Our starting design is an antibody Fv set against a DUF6794 domain-containing protein from Methylococcaceae. All structures and binding effects here are model predictions, and experiments might show something different.

Target: MAGAVEMLLSLLSVEEKFEIAVMPKDKLFDLHFGLGLAIRNAFRLNEPGSKLLASCGTSHPDDASWVIISALWRALPTWEP

Starting design: VH: EVQLQQSGAELVKAGASVKLSCPASGLIYIFDVAHWVKQRPEQGLEWIGRIFFGLGLIKFDPKFQGKATITADTSSNTAYLQLSSLTSEDTAVYYCARRYSPNLMYWGQGTTLTVSS VL: DIQMTQSSSSFSVSLGDRVTITCKATEDILNELAWYQQKPGSAPRLLISGASTLQTGVPSRFSGSGSGKDYTLSITSLQTEDVATYYCQQTLISPYTFGGGTKLEIK

Here is the predicted structure of the unmutated complex.
């Protein structure tokens, strides 16, 4: 999972990282249908192109995407300038 | 590969509104940030604003506040730019650019907007 | 807001030249700078992100450098297809402003 979070961080701009970092925790839940859906689609793991997000543990897609979003949010203070 | 097919050219009366679209097709990445860029005839590029798909985060250049509205439809993977109270200063080509990572960006072909009096 | 200045609006150049285009920011932008190429009638094309990261498919004769407020795009051994207008853009914090552009013209 640390590799997946590091990969996600590499896809974000500096301001985008900051915008996510300052989101309230209850706002993260609202991402289920936006960012969460995008993550769940990536975790369908159909071919080599999906290795960008390949390192997440196998579980229910909804739970896995929430775990990843939460981990990303927790990691962001260490990546801010 | 991503392909952006922006909506077709528009000829619109001053005072009206217009809504331009930027659908993306092809391989879709986890992060998708739609930027809108204005270029008046024989002028430089002006950043209008952007919307971060999935997060719903919107930023604008303050000079477009009240002029431009940026929205997105995640289900159709389409970004929209609405321009209100059109004047001749709004006559320009409007580009959509979709950024998926710091190093991966695709540009639409641009939509030409002509505002007539 | 951070303003971006490209001091030269145009250069007259010869094939094979080394060309350097400059871009200055009003604030330190921490290498969050992009370079674009635009040919007449076409959309811009991203050449360089992060001040120095060359995009896939961009010829290696293009390079970017700089730090703080001062950045450069270099083209070695100029080719005919490099005749275009070049824009810098700061990508640190919105509004993500562009420079005014620098047009290359063959002598």
């Amino acid at each position: 999972m640390a590799g997946a979070v590091e990969m996600l961080l590499s896809l974000l701009s500096v301001e985008e990282k900051f915008e996510i970092a300052v989101m309230p925790k209850d706002k993260l839940f609202d991402l289920h249908f936006g960012l969460g859906l995008a993550i769940r689609n990536a975790f369908r793991l159909n071919e080599p192109g999906s290795k960008l997000l390949a390192s997440c543990g196998t579980s229910h897609p909804d739970d896995a995407s929430w775990v990843i979003i939460s981990a990303l949010w927790r990691a962001l203070p260490t990546w801010e300038p | 590969e991503v392909q952006l097919q922006q909506s077709g050219a528009e000829l619109v009366k001053a005072g009206a509104s217009v809504k331009l679209s930027c659908p993306a097709s092809g391989l879709i990445y986890i992060f998708d940030v739609a930027h809108w860029v204005k270029q008046r005839p024989e002028q430089g590029l002006e950043w209008i604003g952007r919307i971060f798909f999935g997060l719903g985060l919107i930023k604008f250049d303050p000079k477009f506040q009240g002029k431009a509205t940026i929205t997105a439809d995640t289900s159709s993977n389409t970004a929209y730019l609405q321009l209100s109270s059109l004047t001749s200063e709004d006559t320009a080509v409007y580009y959509c650019a979709r950024r998926y990572s710091p190093n991966l960006m695709y540009w639409g072909q641009g939509t030409t907007l002509t505002v007539s009096s | 807001d951070i303003q971006m200045t490209q001091s030269s609006s145009s250069f007259s150049v010869s094939l094979g030249d080394r060309v350097t285009i400059t871009c200055k920011a009003t604030e330190d932008i921490l290498n969050e700078l992009a370079w674009y190429q635009q040919k007449p009638g076409s959309a811009p094309r991203l050449l360089i992100s992060g001040a120095s990261t060359l995009q896939t498919g961009v010829p290696s004769r293009f390079s970017g450098s700089g730090s703080g407020k001062d950045y450069t795009l270099s083209i070695t051994s100029l080719q005919t297809e490099d005749v275009a207008t070049y824009y810098c853009q700061q990508t640190l914090i919105s509004p993500y402003t562009f420079g005014g552009g620098t047009k290359l013209e063959i002598k």

Numbering runs sequentially along each chain. Antibody residues are marked VH or VL, and unmarked residues belong to the target.

The Fv sits on a largely helical surface. In CDR-H1, VH Ile30 and VH Phe31 cover a hydrophobic patch that includes Leu8, Leu11, Leu12 and Ile39. In CDR-H2, VH Phe52 and VH Leu55 add packing, and VH Gly54 hydrogen-bonds to Leu35, backbone to backbone. Nearby lie three glutamates: Glu19 pairs with VH Arg50, Glu16 pairs with VH Arg99, and Glu15 takes hydrogen bonds from VL Ser94 and VL Tyr96.

We begin with VH Phe52Lys/Arg99Asp. The phenylalanine rests on Leu12 and Glu16, and the arginine, in CDR-H3, forms a salt bridge with Glu16. How would you characterise the effect on binding?

Prediction: very unfavourable, with no reliable placement of the Fv. Aspartate probably repels Glu16, while lysine brings charge against a leucine. Either could be responsible.

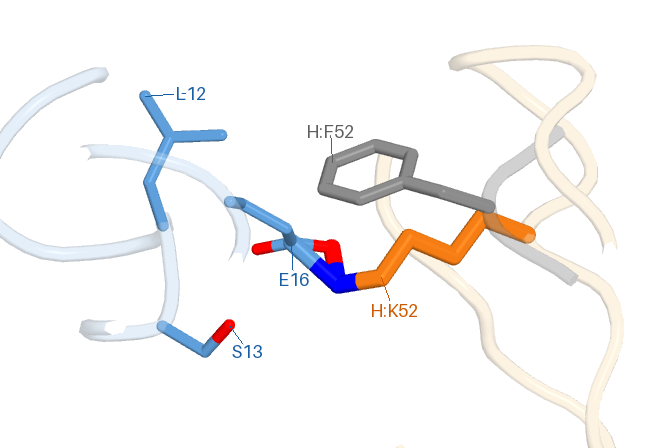
VH Phe52Lys near Leu12, Ser13 and Glu16, with the old side chain gray, the new one orange and target residues blue. In every panel, a dashed line is a polar contact in that particular model; some don't hold up in repeat predictions, and the text doesn't count them.

VH Ile30 lies against Leu8, Ala38, Ile39 and Ala42. Would you expect VH Ile30Leu to destabilise the complex?

Prediction: yes, it is likely destabilised. Leucine keeps those neighbours and adds Leu11, so the contacts do not explain the loss. We keep the starting design.

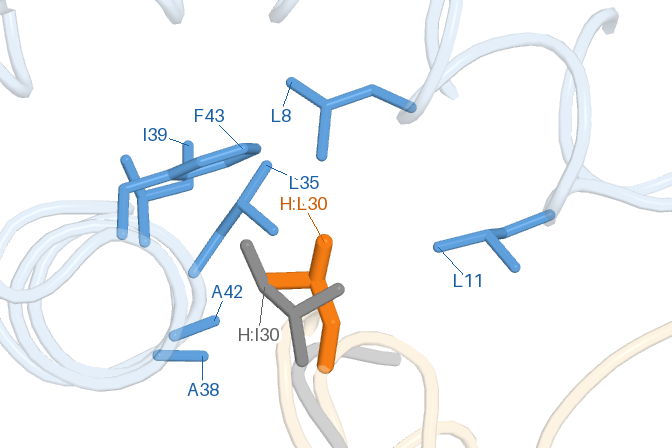
VH Ile30Leu among Leu8, Leu11, Ala38, Ile39 and Ala42.

VH Phe31 touches Leu8, Leu11, Leu12 and Leu35, and VH Pro102 in CDR-H3 leans on Leu11. Is the VH Phe31Thr/Pro102Ser variant a stronger binder?

Prediction: no, it is weaker. Threonine retains only Leu11 and Leu12, and serine merely grazes Ser10 and Leu11. Small polar groups may cover these leucines poorly, though we cannot divide the blame.

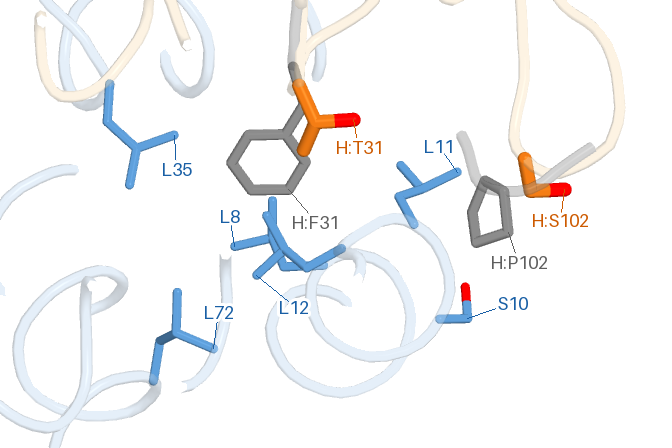
VH Phe31Thr/Pro102Ser beside Leu8, Ser10, Leu11, Leu12 and Leu35.

VH Lys59 in CDR-H2 brushes Glu15 and Glu19, while VL Ser94 in CDR-L3 hydrogen-bonds to Glu15 through both backbone and side chain. Is binding lower or higher after VH Lys59Gly/VL Ser94Asp?

Prediction: much lower, and the pose becomes uncertain. Together the mutations remove a positive charge and add a negative one beside the glutamates, which plausibly repels them.

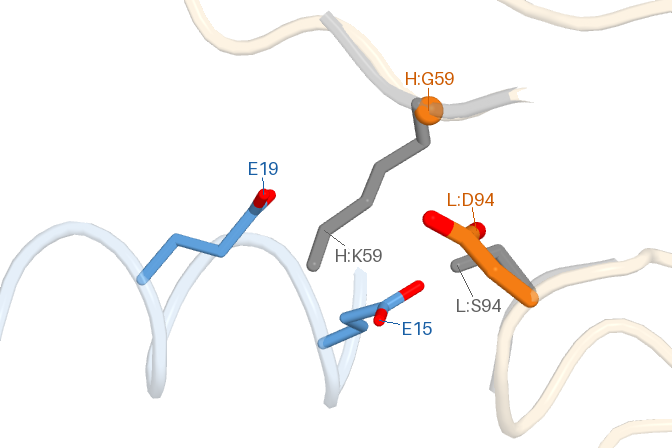
VH Lys59Gly/VL Ser94Asp laid onto the earlier pose, beside Glu15 and Glu19.

VH Tyr29 has no lasting contact with the target, and VH Leu57 rests on Glu19. Would VH Tyr29Phe/Leu57Val make a stronger or a weaker candidate?

Prediction: stronger, it seems. Phenylalanine just reaches Ala38, valine stays on Glu19, and VH Ile30 gains Phe43. CDR-H1 may settle better on the hydrophobic patch, but neither mutation is tested alone. Both enter the running best.

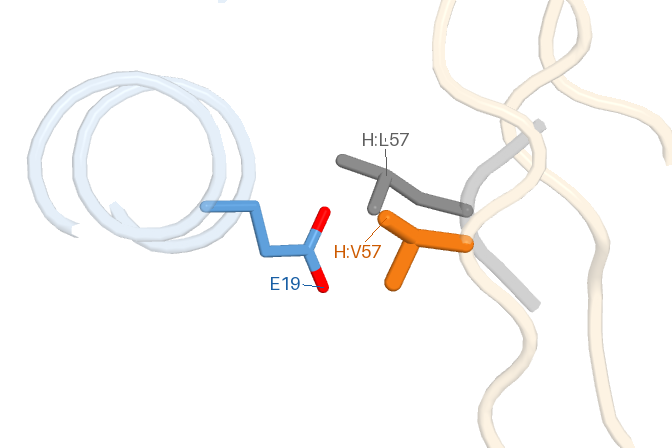
VH Leu57Val next to Glu19.

VL Ile29 in CDR-L1 makes no steady target contact, and VL Leu92 in CDR-L3 sits against Val14. What does VL Ile29Val/Leu92Phe do to binding?

Prediction: binding is essentially unaltered. Valine also stays clear of the target, and phenylalanine takes over on Val14, apparently trading one adequate hydrophobic contact for another. The running best stands.

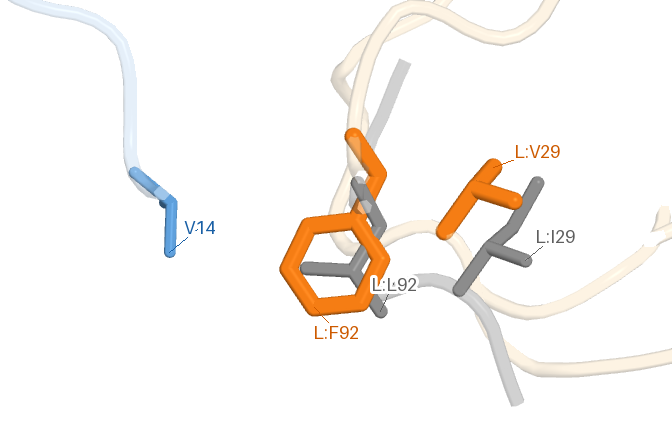
VL Ile29Val/Leu92Phe with Val14.

Now take VL Leu92Phe alone, again replacing the leucine on Val14. Should it destabilise the complex?

Prediction: no, stability likely stays about the same. This time the ring only skims Glu15, and VH Ile30 loses Phe43. The ring's inconsistent placement suggests that it has no snug pocket. We leave it out.

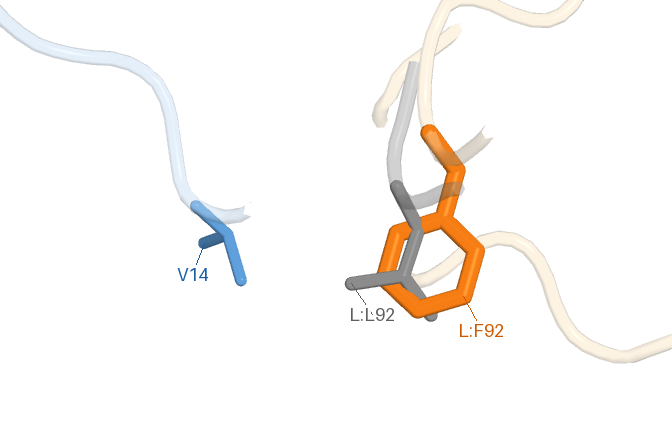
VL Leu92Phe near Val14.

In the running best, VH Ile30 touches Leu8, Ala42 and Phe43, and VL Ser94 holds Glu15. Does VH Ile30Thr/VL Ser94Lys give a stronger binder?

Prediction: no, a far weaker one, without a dependable pose. Lysine might seem to suit a glutamate, but it may be too long to replace serine's close hydrogen bond. Threonine also makes the hydrophobic contact more polar, so the cause remains open.

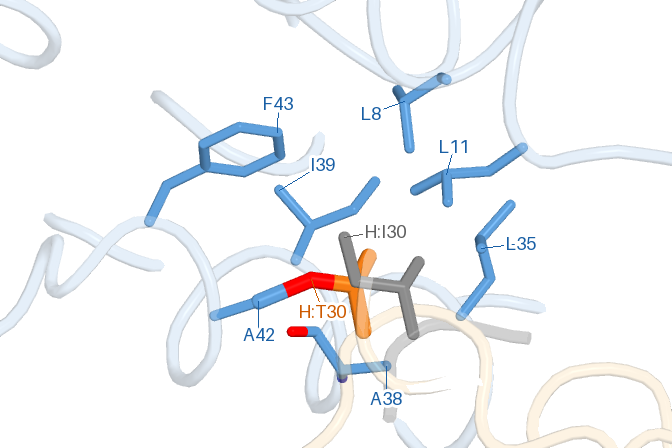
VH Ile30Thr facing Leu8, Ala42, Phe43 and their neighbours.

VH Lys59 makes only glancing contact with Glu15 and Glu19. Does VH Lys59Tyr leave binding lower or higher?

Prediction: lower. Tyrosine settles on Glu19 as VH Val57 loses it, and Glu15 gains a salt bridge with VH Arg50 and packing from VL Tyr96. These additions apparently cannot make up for losing a positive charge near the glutamates.

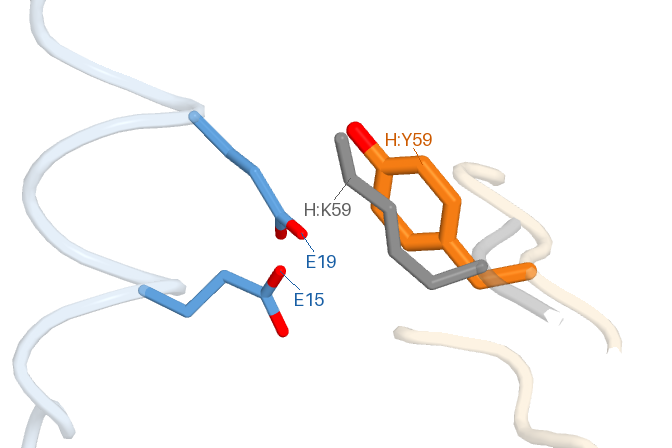
VH Lys59Tyr beside Glu15 and Glu19.

VL Glu32 in CDR-L1 lies against Val14. Would the VL Glu32Asn variant be a stronger or a weaker candidate?

Prediction: neither; it seems equivalent. The shorter asparagine makes no steady contact, which suggests that this touch on Val14 contributes little. The glutamate stays.

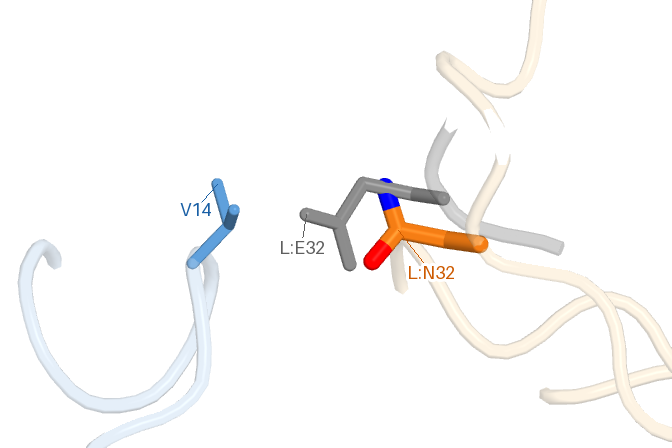
VL Glu32Asn near Val14.

Return to VH Arg99 and its salt bridge with Glu16. How would you describe the effect of VH Arg99Tyr?

Prediction: binding suffers greatly. Tyrosine finds no stable partner, and a new bridge from VH Arg50 to Glu15 does not compensate. This single mutation suggests that pairing with Glu16 is central to the interface.

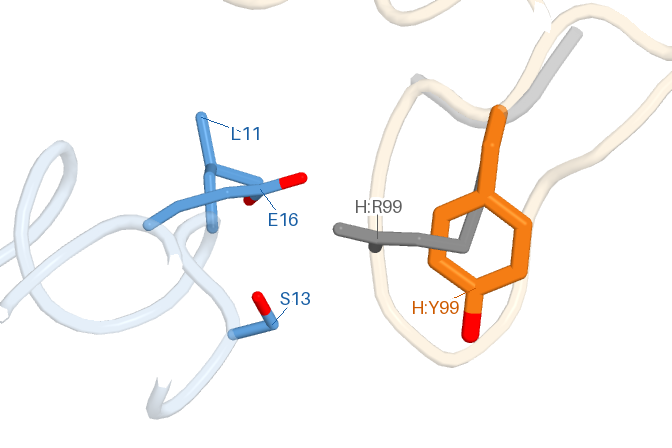
VH Arg99Tyr with Leu11, Ser13 and Glu16.

VH Ile28 in CDR-H1 has no regular contact at this stage, and VL Leu92 rests on Val14. Would VH Ile28Thr/VL Leu92Phe destabilise the complex?

Prediction: no, stability is likely little changed. Threonine remains off the target, phenylalanine covers Val14, and VH Ile30 slips off Phe43. Both mutated positions seem tolerant here, and neither change is kept.

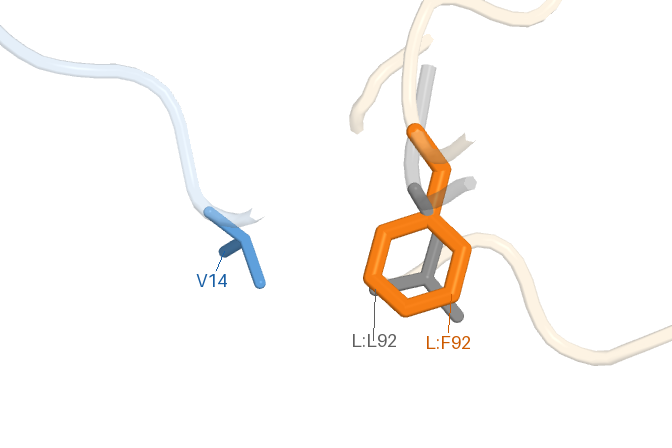
VL Leu92Phe against Val14.

Consider VH Lys59 again, at the edge of Glu15 and Glu19. Is the VH Lys59Glu variant a stronger binder?

Prediction: no, it is far weaker, and no convincing pose emerges. Neutral tyrosine is costly here and negative glutamate costlier, as we would expect if lysine helps through its charge even with little direct contact.

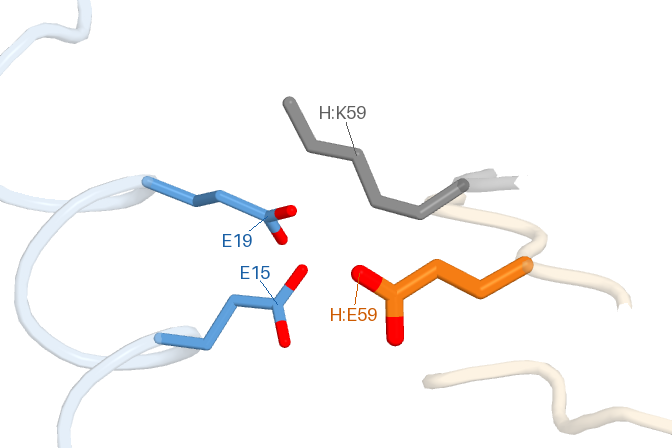
VH Lys59Glu near Glu15 and Glu19.

The ring of VH Phe31 spans Leu8, Leu11, Leu12 and Leu35. Is binding lower or higher with VH Phe31Ile?

Prediction: higher. Isoleucine touches only Leu11 and Leu12, but VH Ile30 now reaches Leu11, and VH Arg99 gains a hydrogen bond to that residue's backbone. A compact side chain may let its neighbours fit closer. The earlier threonine has the same contacts, but is polar and comes with another mutation. VH Phe31Ile joins the running best.

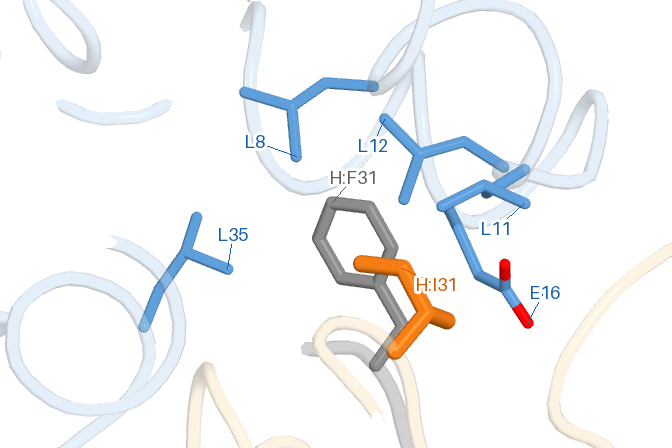
VH Phe31Ile among Leu8, Leu11, Leu12, Glu16 and Leu35.

VH Leu55 nestles against Glu19, Ile20 and Leu31. Would VH Leu55Tyr make a stronger or a weaker candidate?

Prediction: much weaker, it seems. Tyrosine keeps Leu31 and reaches Met23, but gives up Ile20 and Glu19. VH Val57 also loses Glu19, although VH Lys59 now bridges to it. The ring is probably too bulky for the space leucine fills.

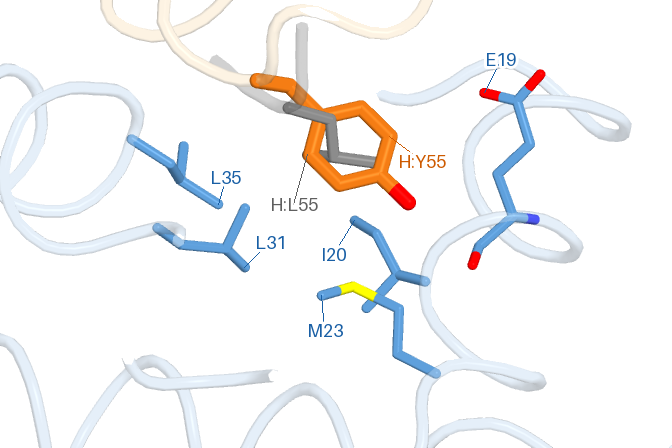
VH Leu55Tyr with Glu19, Ile20, Met23 and Leu31.

VH Ile30 now contacts Leu8, Leu11, Ala42 and Phe43, and VH Val57 sits on Glu19. What effect does VH Ile30Leu/Val57Ile have on binding?

Prediction: a favourable one, and both mutations enter the running best. Leucine keeps those contacts and adds Met7 and Ile39, while isoleucine stays on Glu19. Recall that VH Ile30Leu alone is unfavourable in the starting design. The changed neighbours at VH positions 29 and 31 may now accommodate it, or VH Val57Ile may supply the gain.

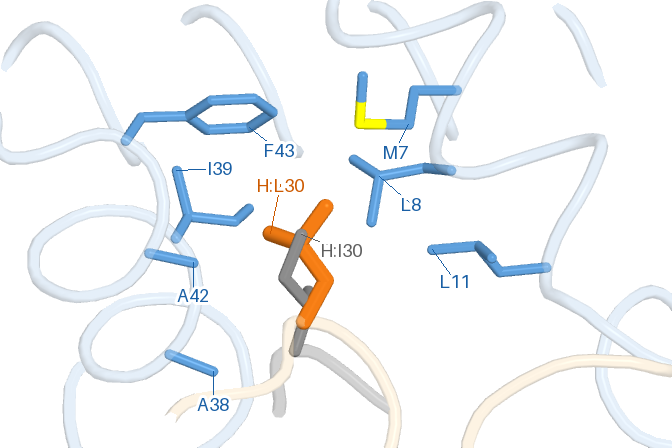
VH Ile30Leu among Met7, Leu8, Leu11, Ile39, Ala42 and Phe43.

VH Leu55 still meets Glu19, Ile20 and Leu31, and VH Tyr100 in CDR-H3 grazes Leu11. Do you expect VH Leu55Tyr/Tyr100Glu to destabilise the complex?

Prediction: yes, likely by a large margin. The new tyrosine hydrogen-bonds to the Glu19 backbone and touches Glu19, Met23 and Leu31, but again misses Ile20. Glutamate only grazes Leu11, and VH Ile28 loses contacts it has acquired with Asn41 and Ala42. VH Leu55Tyr alone is very costly in the earlier step, so it may account for much of this.

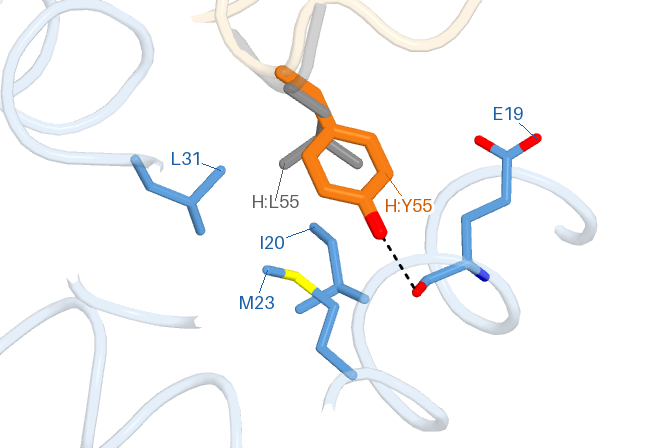
VH Leu55Tyr beside Glu19, Ile20, Met23 and Leu31.

VH Leu30 spreads across Met7, Leu8, Leu11, Ile39, Ala42 and Phe43, and VH Gly54 makes its backbone hydrogen bond with Leu35. Is VH Leu30Ile/Gly54Ile a stronger binder?

Prediction: no, a far weaker one. VH Ile30 picks up Ala38 but loses Met7, Ile39 and Phe43, and VH Ile28 leaves Asn41 and Ala42. VH Ile54 touches Leu35 without the hydrogen bond. A branched side chain may obstruct the close approach glycine allows, though this step does not separate the mutations.

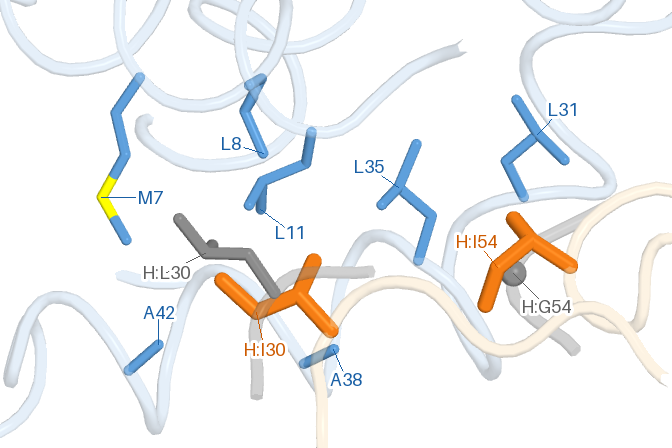
VH Leu30Ile/Gly54Ile with Met7, Leu8, Leu11, Leu35, Ala38 and Ala42.

The best design overall therefore carries VH Tyr29Phe/Ile30Leu/Phe31Ile/Leu57Ile, with VL unchanged. Its interface is modelled with confidence, and it is predicted to bind far better than the starting design.

Final design: VH: EVQLQQSGAELVKAGASVKLSCPASGLIFLIDVAHWVKQRPEQGLEWIGRIFFGLGIIKFDPKFQGKATITADTSSNTAYLQLSSLTSEDTAVYYCARRYSPNLMYWGQGTTLTVSS VL: DIQMTQSSSSFSVSLGDRVTITCKATEDILNELAWYQQKPGSAPRLLISGASTLQTGVPSRFSGSGSGKDYTLSITSLQTEDVATYYCQQTLISPYTFGGGTKLEIK

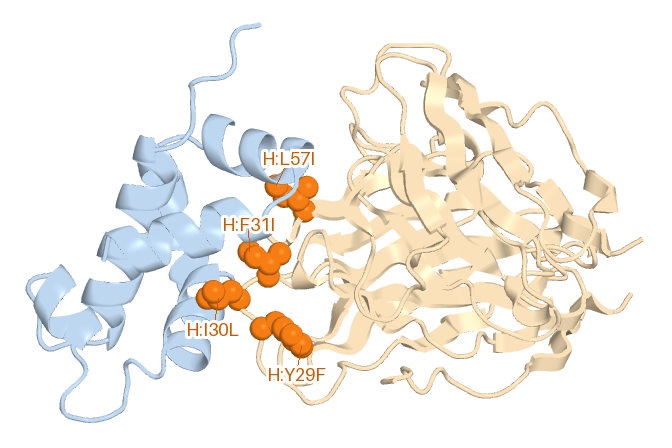
The final complex, with the target pale blue, the Fv pale orange and the side chains that differ from the start as orange spheres.

So what does this target want? On its hydrophobic patch, from Met7, Leu8, Leu11 and Leu12 across to Ile39, Ala42 and Phe43, the predictions favour aliphatic side chains that fit together: isoleucine at VH 31 and, in the final setting, leucine at VH 30. In CDR-H2 they favour leucine at VH 55 against Ile20 and Leu31. The best design also retains VH Phe52 on Leu12, VH Pro102 on Leu11 and VH Gly54 against the Leu35 backbone, though these are only ever changed alongside another residue.

Around the glutamates, the predictions favour positive charges and well-placed hydrogen-bond donors: VH Arg99 for Glu16, VH Lys59 near Glu15 and Glu19, and the retained VH Arg50, VL Ser94 and VL Tyr96. The VL contacts with Val14 seem to allow some freedom.

The changes to avoid, by these predictions, are negative charge beside the glutamates, loss of the basic residues facing them, tyrosine at VH 55 and, less certainly, small polar groups on the hydrophobic patch. Extra contacts help little if they come at the cost of fit or charge.